# Tuning an antibody against a bacterial sulfur carrier

The target is the molybdopterin synthase sulfur carrier subunit from a Chloroflexota bacterium, a small protein of the kind that delivers sulfur for molybdenum cofactor synthesis. The binder is an antibody Fv.

Target sequence: MACVYIPSLMQKLSNGISQIEVDGQNVREVIDNLDLKFPGIKDKLVENKGPIPKLKSSISVAVDGQITNVGLIQKISPNCEIHFLPAIAGGS

Starting antibody: VH: EVQLQESGAELMKPGASVKISCKATGYTKGVHPIEWIKQRPGHSLEWIGEIYAQVGVPYYNEKVKGKVTFTADASSNTAYMQLSSLTSEDSAVYYCAREKRGKIYWGQGTTLTVSS VL: DIELTQSPATLSVTPGDSVSLSCRASQSVDKFLHWYQQKSHESPRLLIKYATELVSGIPSRFSGSGSGTDFTLSINSVETEDFGVYFCQQTYVLPKTFGGGTKLDIK

Modelled complex:
């Protein structure tokens, strides 16, 4: 189980829920299981325009507080924290 | 060993603005947000909101409608809360806090006094 | 906003008594309910996370129970250091909210 922090920009899709436990062995599975609970949230996180689904370029994912660059295939440890964040170019 | 150090006590006049700082040490690369909490004397705690300092994304409790602005300086691991148009209702202790993996770390609190 | 109602508002006890403090949410907060202790002029101290998980370093006389809307903090055999105000907090739905507190006084 991973503890998922749902960002404020997606709060409407989760009916205001900010934390939830979700199963999954990687980011993709976590997003799939999150979408089962909140239909439509996957479409805000994942782009299916190419041959392989990818995280939207506007979205960063952090696992245990560190932004990861491998996207949907990022492996998930039990009891990890997952944050979905807007990706901001420059100036951090 | 996360530590949060807030700026010192402030005495302000009604109508002024004030900026309170919260510097984090011991957790410099993570994205866990800095949260802000207000407590008036003898009252409960009121969650004001949070900011993801590494990306500069704030979330505000609707109850603080334009009263509060969060900013952050990721290079110094410092979050700021600005309160505007101060009234006596803004007199309180203001805490910053940060959760990481179910642990929560609190600043020492900043006492704001708005005297007429 | 999710409203957390704590009862009683004040509880006067003698050291050695066992007590239970109630927190009721206006809608389900699942397990995302946390308990804090606050002593005069101090920052809040987290006691119980996720309704039932005792925080490392907190005495085992503290325990939490409940899920959904009804939660209880129990203190078995109150000690003099336990007097103060206890708050519940939910983190399930933004904005995060706190209960009004229960003051635990010495009798």
């Amino acid at each position: 189980m991973a503890c998922v922090y749902i960002p404020s920009l997606m709060q409407k899709l989760s009916n205001g829920i900010s934390q939830i436990e979700v199963d999954g062995q990687n980011v993709r599975e976590v997003i799939d299981n999150l979408d089962l609970k909140f239909p439509g949230i996957k479409d805000k996180l994942v782009e299916n325009k190419g041959p392989i689904p990818k995280l939207k370029s506007s979205i960063s994912v952090a696992v245990d507080g560190q932004i990861t660059n491998v996207g949907l295939i990022q492996k998930i440890s039990p009891n990890c924290e997952i944050h979905f964040l807007p990706a901001i170019a420059g100036g951090s | 060993e996360v530590q949060l150090q807030e700026s010192g006590a402030e005495l302000m006049k009604p109508g002024a603005s004030v900026k309170i700082s919260c510097k984090a040490t011991g957790y410099t690369k993570g994205v866990h947000p800095i949260e802000w909490i207000k407590q008036r004397p003898g009252h409960s705690l009121e969650w004001i909101g949070e900011i993801y300092a590494q990306v500069g994304v704030p979330y505000y409790n609707e109850k603080v409608k334009g009263k509060v602005t969060f900013t952050a300086d990721a290079s110094s691991n410092t979050a700021y809360m600005q309160l505007s148009s101060l009234t006596s209702e803004d007199s309180a202790v203001y805490y910053c806090a940060r959760e990481k993996r179910g642990k929560i770390y609190w600043g020492q609190g900043t006492t704001l006094t708005v005297s007429s | 906003d999710i409203e957390l109602t704590q009862s009683p508002a004040t509880l006067s006890v003698t050291p050695g008594d066992s007590v239970s403090l109630s927190c009721r949410a206006s809608q389900s907060v699942d397990k995302f309910l946390h308990w804090y202790q606050q002593k005069s002029h101090e920052s809040p101290r987290l006691l119980i996370k996720y309704a039932t998980e005792l925080v490392s370093g907190i005495p085992s006389r503290f325990s939490g129970s409940g899920s959904g809307t009804d939660f209880t903090l129990s203190i078995n055999s109150v000690e003099t250091e336990d007097f103060g105000v206890y708050f519940c907090q939910q983190t399930y739905v933004l904005p995060k909210t706190f209960g009004g507190g229960t003051k635990l006084d010495i009798k």

The site takes in a loop and strand from G16 to E21, the region from Y5 to Q11, the D64–G65 loop, and a strand carrying E81, H83, L85 and P86. Antibody residues are labelled VH or VL and numbered sequentially along each chain, and unlabelled residues are the target's.

Every structure and every effect on binding here is a computed prediction, not a measurement. Each mutant is built on and compared with the baseline, the best design so far.

## 1. VH V31I + VL Y92D

VH V31 rests against A62, G65, I67 and L85, with a backbone hydrogen bond to G65. VL Y92 lies on I17 and hydrogen-bonds to S18 through its backbone. With both mutations present, the antibody's hold is predicted to loosen sharply.

No reliable pose emerges. Isoleucine may crowd a snug spot, or aspartate may be a poor neighbor for hydrophobic I17.

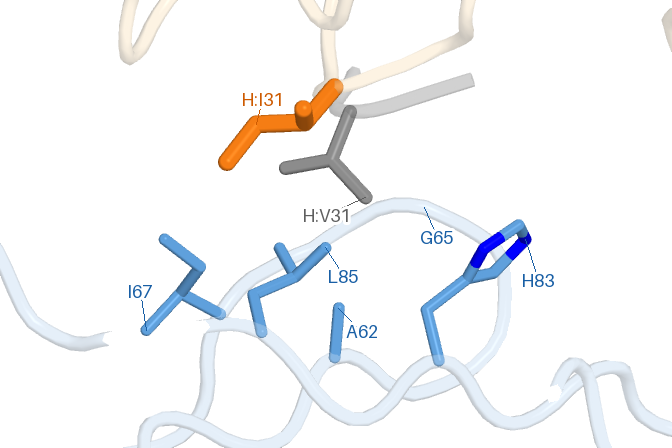
VH V31I near A62, G65, I67 and L85, with the old side chain gray, the new one orange and target residues blue. Here and below, any dashes link polar atoms that lie close in one sampled model; some don't hold up in repeat predictions, and the text doesn't count them.

## 2. VH R101H + VL F32H

VH R101 forms a salt bridge with D64 and a backbone hydrogen bond to E81, while VL F32 covers Q19 and I20. This mutant's affinity is estimated to be lower than the baseline's.

Its placement is uncertain. Histidine is shorter than arginine, usually uncharged, and more polar than phenylalanine, so either swap could be costly.

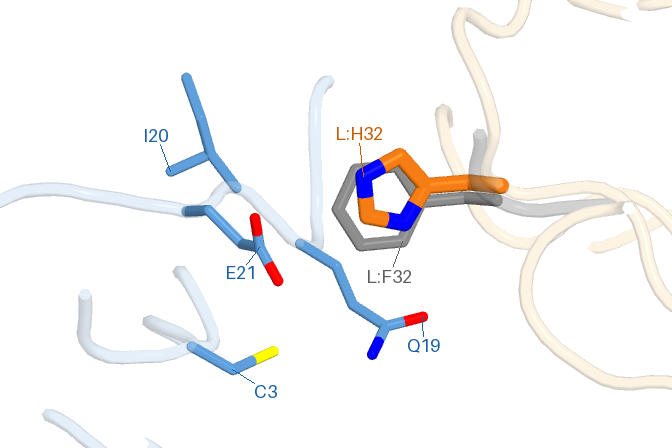
VL F32H beside Q19, I20 and E21.

## 3. VH Y52T + VL Y92F

VH Y52 hydrogen-bonds to H83 and leans on H83 and L85. VL Y92 sits against I17 and S18. The prediction for the pair is a loss in affinity.

There is no dependable structure to inspect. Threonine probably cannot span H83 and L85 as a ring does, though the hydroxyl removed from VL 92 may also matter.

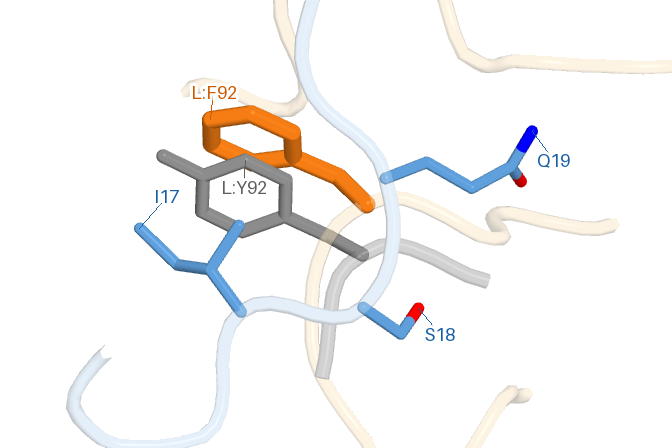
VL Y92F beside I17, S18 and Q19.

## 4. VH V55L + VL Y92W

VH V55 only grazes P86 and I88, and VL Y92 holds its place along I17 and S18. With both enlarged, modelled binding suffers badly.

The complex again lacks a trustworthy pose. Tryptophan may be too bulky where the two backbones meet, but the leucine cannot be cleared.

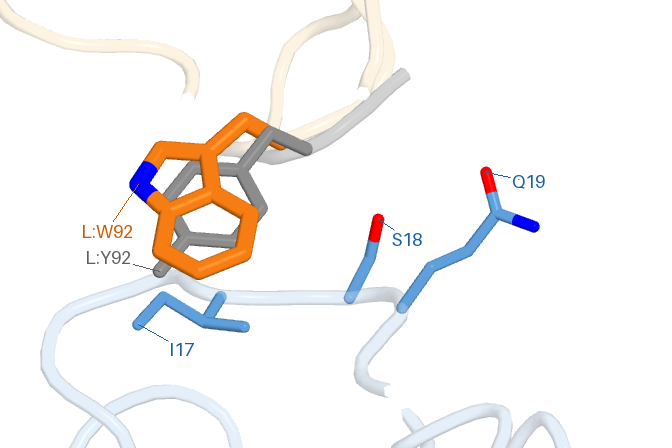
VL Y92W beside I17, S18 and Q19.

## 5. VH P33V + VL F32L

VH P33 brushes H83, and VL F32 lies over Q19 and I20. Given these two mutations, the grip is expected to loosen.

The mutant cannot be placed with confidence. Proline may be bracing CDR-H1, and leucine lacks phenylalanine's flat face for covering a strand.

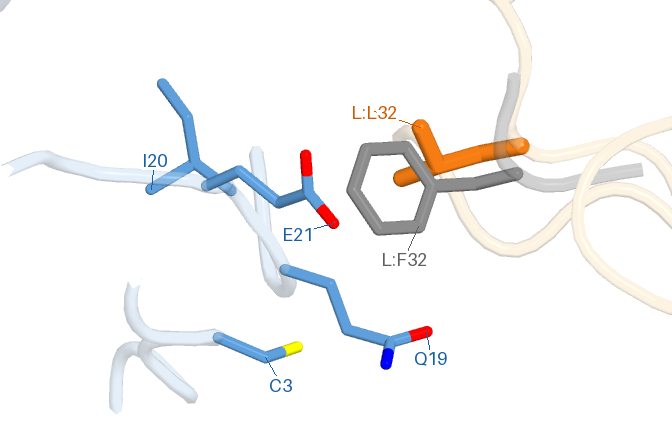
VL F32L beside Q19, I20 and E21.

## 6. VH H32Y + VL Y50F

VH H32 hydrogen-bonds to E81, while VL Y50 makes glancing contact with Y5 and Q19. Affinity is estimated to be higher than the baseline's, and both mutations carry forward.

VH Y32 settles against D64 and G65 and hydrogen-bonds to their backbone. VL F50 just skims Q19. Glycine leaves a loop's backbone exposed, so a larger ring lying there is a plausible source of the gain, though neither mutation is tested alone.

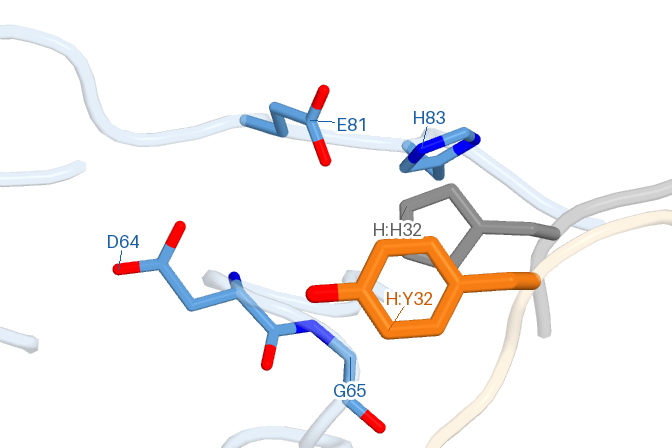
VH H32Y among D64, G65, E81 and H83.

## 7. VH G30Y + VH Y32F

VH G30 has a faint contact with G65, and VH Y32 lies on and hydrogen-bonds to the D64–G65 loop. The computed verdict is essentially no change in affinity, so the baseline stays.

VH F32 keeps the packing without the hydrogen bonds, and VH Y30 adds contact with G65 and Q66. Either the ring matters more than its hydroxyl, or the added contact offsets the loss.

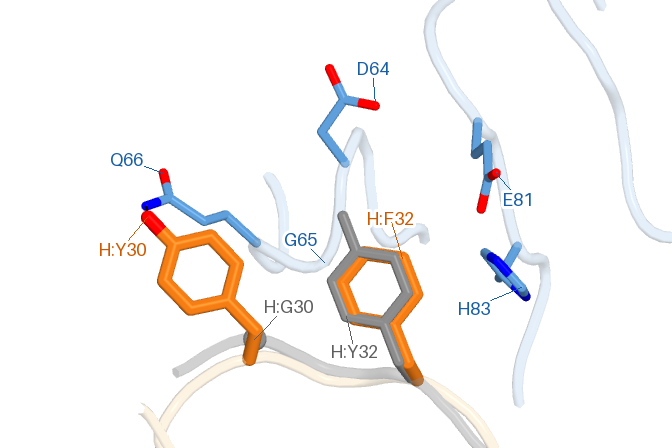
VH G30Y + VH Y32F near D64, G65 and Q66.

## 8. VH V57I + VL L94D

VH V57 sits at the fringe of P86 and I88, and VL L94 rests on S18. Predicted binding is about the same, and neither mutation is kept.

VH I57 meets P86 more fully, while VL D94 stays against S18 and adds a hydrogen bond to it. The cost of pulling a charged group out of water may cancel that bond's benefit.

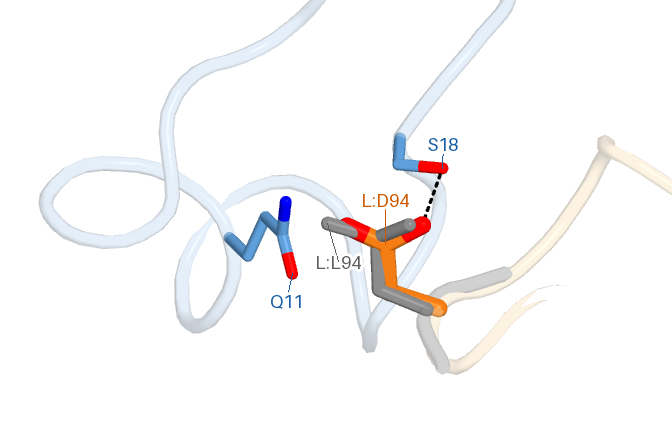
VL L94D near Q11 and S18.

## 9. VH V55F + VL L94Y

In this baseline VH V55 touches L85, and VL L94 touches S18. With aromatic rings at both positions, the hold is predicted to stay much as it is.

VH F55 spreads over S60, I67 and the stretch from L85 to I88. VL Y94 contacts Q11 and S18, with a backbone hydrogen bond to G16. The extra contact brings no clear benefit, for reasons the structure leaves open, and neither ring is adopted.

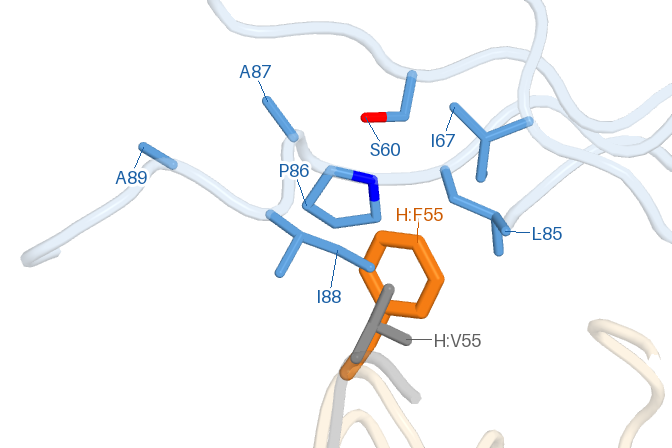
VH V55F among S60, I67, L85, P86 and I88.

## 10. VH P33Y + VH Q54I

VH P33 lightly touches H83, and VH Q54 has no consistent partner. Estimated affinity falls below the baseline's.

The antibody docks differently, with VH Y33 hydrogen-bonding to S8 and VH I54 against H83. The original arrangement may not accommodate these side chains, so their contacts are not simple additions to the interface.

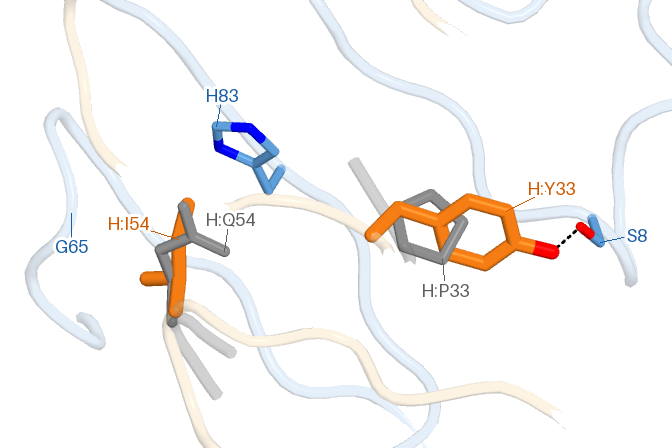
VH P33Y + VH Q54I with S8, G65 and H83.

## 11. VL Y92H + VL L94N

VL Y92 lies on I17 and bonds through its backbone to S18, which VL L94 also touches. The prediction is a large gain in affinity, and this mutant becomes the baseline.

VL H92 keeps the I17 and S18 contacts and extends the hydrogen bonding to the backbone of Q19. VL N94 hydrogen-bonds to S18 and pairs backbone to backbone with G16. Compact polar side chains seem to help CDR-L3 fasten along this exposed stretch, with the credit belonging to the pair.

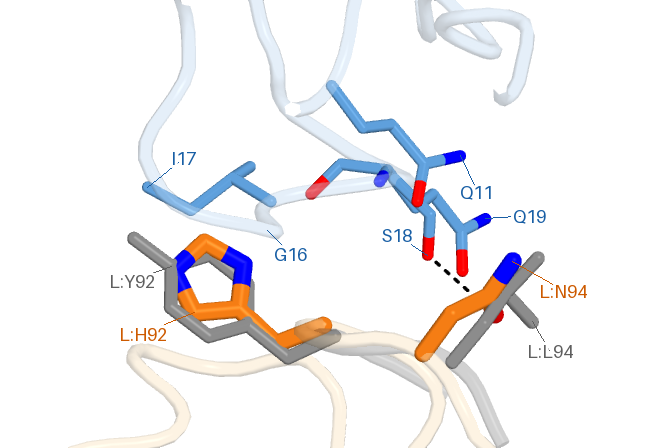
VL Y92H + VL L94N along G16, I17, S18 and Q19.

## 12. VH P33E + VH Y59L

VH P33 sits just within reach of H83, and VH Y59 leans on S8. With this pair, computed binding suffers heavily.

No convincing pose remains. Glutamate adds negative charge where VH E99 and the target's E81 are already close, and leucine may fall short of S8. Every mutant replacing VH P33 has fared worse, though always with a second mutation.

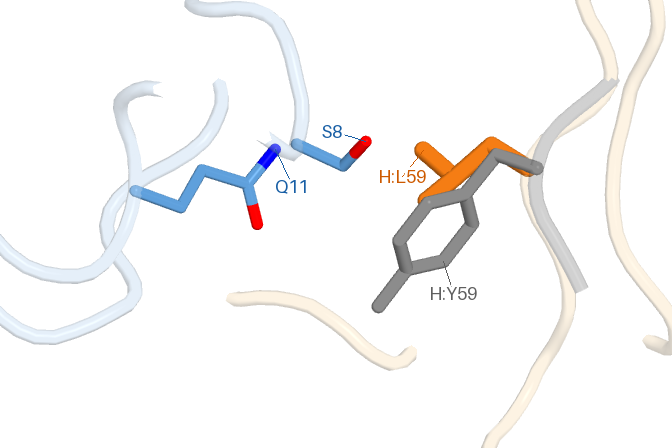
VH Y59L near S8 and Q11.

## 13. VH V57Y + VL K96R

VH V57 contacts P86, while VL K96 has no steady contact with the target. With both replaced, the hold is predicted to tighten, and both mutations join the baseline.

VH Y57 lies against P7 and P86, hydrogen-bonding to S8 and to the backbone of S8 and L9. VL R96 only brushes Y5 and Q19. Tyrosine is the likelier contributor, since prolines make good surfaces for a ring and its hydroxyl reaches partners that valine and isoleucine cannot.

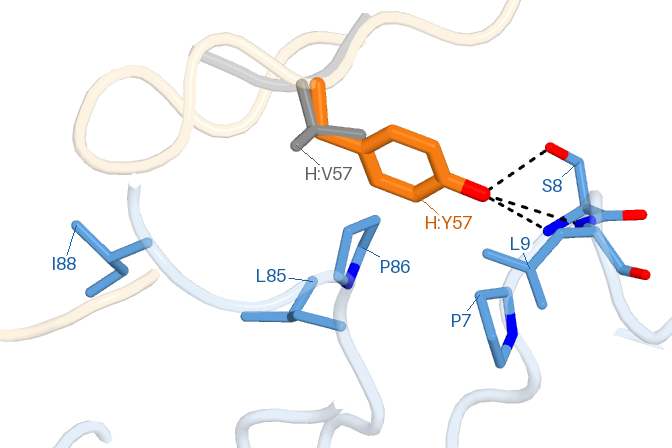
VH V57Y among P7, S8, L9 and P86.

## 14. VH R101Y + VL T91I

VH R101 now holds E81 through its backbone, without the earlier salt bridge to D64. VL T91 hydrogen-bonds to Q19. Affinity is estimated to be lower than the baseline's.

VH Y101 keeps the E81 bond and adds packing and hydrogen bonding at D64, but VL I91 can only press against Q19. Elsewhere, VH Y32 and VL R96 gain contacts, while VH E99 loses its bond to Y5 and VL F32 loses touch with E21. Those lost interactions may outweigh the new ones.

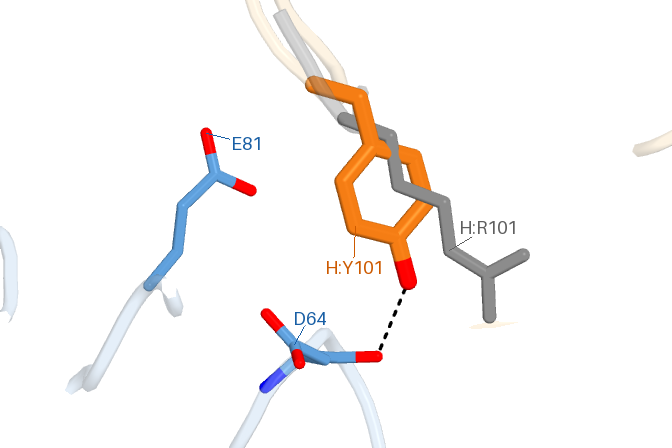
VH R101Y beside D64 and E81.

## 15. VH R101Y + VL F50Y

VH R101 has its backbone bond to E81, and VL F50 skims Q19. The modelled result is no real change in affinity, leaving the baseline in place.

VH Y101 contacts D64 and E81 and hydrogen-bonds to both, while VL Y50 bonds to Q19. Tyrosine thus looks tolerable at VH 101, which points to VL T91I as the previous mutant's problem, unless VL Y50 is compensating here.

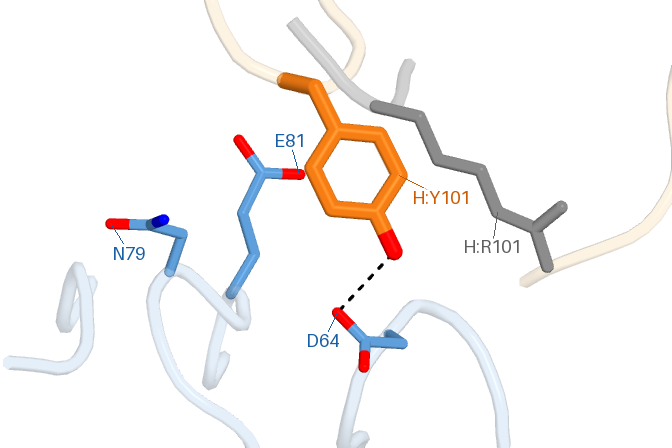
VH R101Y near D64, N79 and E81.

## 16. VH Y57V + VL H92V

VH Y57 bridges P86 and the P7–L9 segment, and VL H92 runs along I17 to Q19. With valine at both positions, predicted binding suffers greatly.

The pose shifts. VH V57 touches only P86 and I88, and VL V92 has no stable contact. VH R101 trades its backbone bond to E81 for a salt bridge and VH V31 gains packing on G65, but the bonds from VH Y32 to G65 and VH E99 to Y5 disappear. Removing an anchor from each chain seems to unsettle the whole interface.

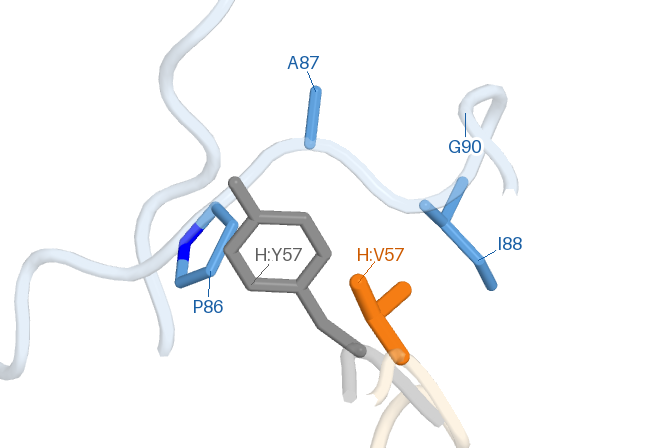
VH Y57V near P86, A87 and I88.

## 17. VH G30S + VL F32M

VH G30 grazes G65, and VL F32 covers Q19, I20 and E21. With these mutations, the hold is expected to loosen, so the baseline stands.

VH S30 rests on G65, VL M32 touches the same residues as before, and VH Y32 and VL N94 even gain contacts. None of this explains the drop. Flexible methionine may cover the strand less well than a rigid ring.

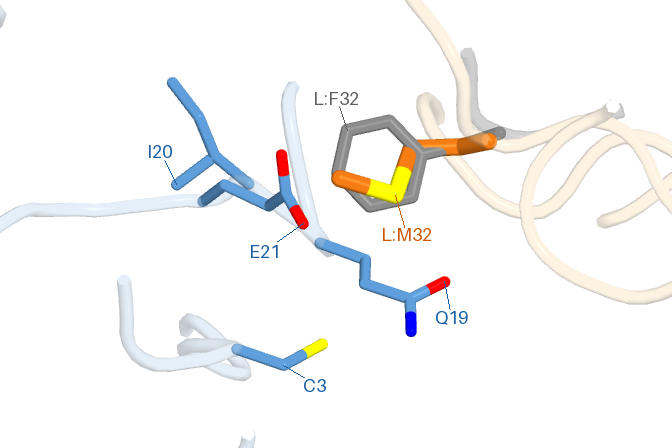
VL F32M beside Q19, I20 and E21.

## What this target wants

The best design is mutant 13, which carries VH H32Y + V57Y and VL Y50F + Y92H + L94N + K96R. Its modelled interface is confident, and its predicted binding is far better than the starting antibody's.

Final antibody: VH: EVQLQESGAELMKPGASVKISCKATGYTKGVYPIEWIKQRPGHSLEWIGEIYAQVGYPYYNEKVKGKVTFTADASSNTAYMQLSSLTSEDSAVYYCAREKRGKIYWGQGTTLTVSS VL: DIELTQSPATLSVTPGDSVSLSCRASQSVDKFLHWYQQKSHESPRLLIKFATELVSGIPSRFSGSGSGTDFTLSINSVETEDFGVYFCQQTHVNPRTFGGGTKLDIK

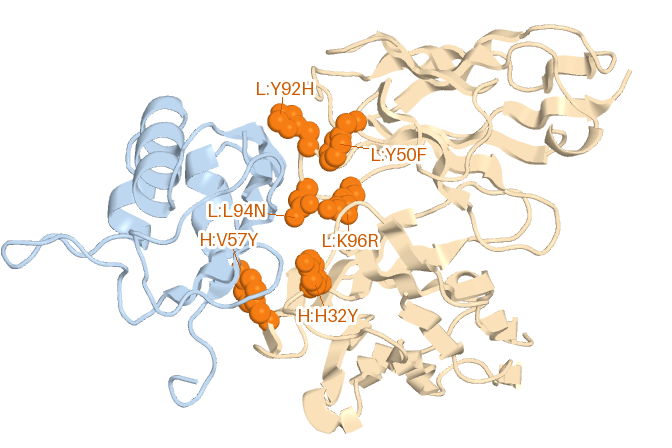
The final complex, with the target pale blue, the antibody pale orange and the mutated side chains as orange spheres.

On the light chain, the predictions favor hydrogen bonding along G16 to Q19, using small, polar VL T91, H92 and N94. VL V93 rests on G16 and I17, aromatic VL F32 covers Q19 to E21, and VL K31 supplies a positive charge for E21.

On the heavy chain, they favor rings: VH Y32 on the D64–G65 loop, VH Y52 over H83 and L85, VH Y57 between P86 and P7–L9, and VH Y59 at S8. Compact VH V31 and the bonds from VH E99 to Y5 and VH R101 to E81 complete the interface.

The predictions argue against replacing VH P33 or VL F32, putting aspartate, phenylalanine, tryptophan or valine at VL 92, and making VL 91 hydrophobic, although each warning comes from paired mutations. Extra bulk at VH 30 or VH 55 brings no predicted gain. The favored side chains are those that fit the existing pose and reach the target's exposed backbone.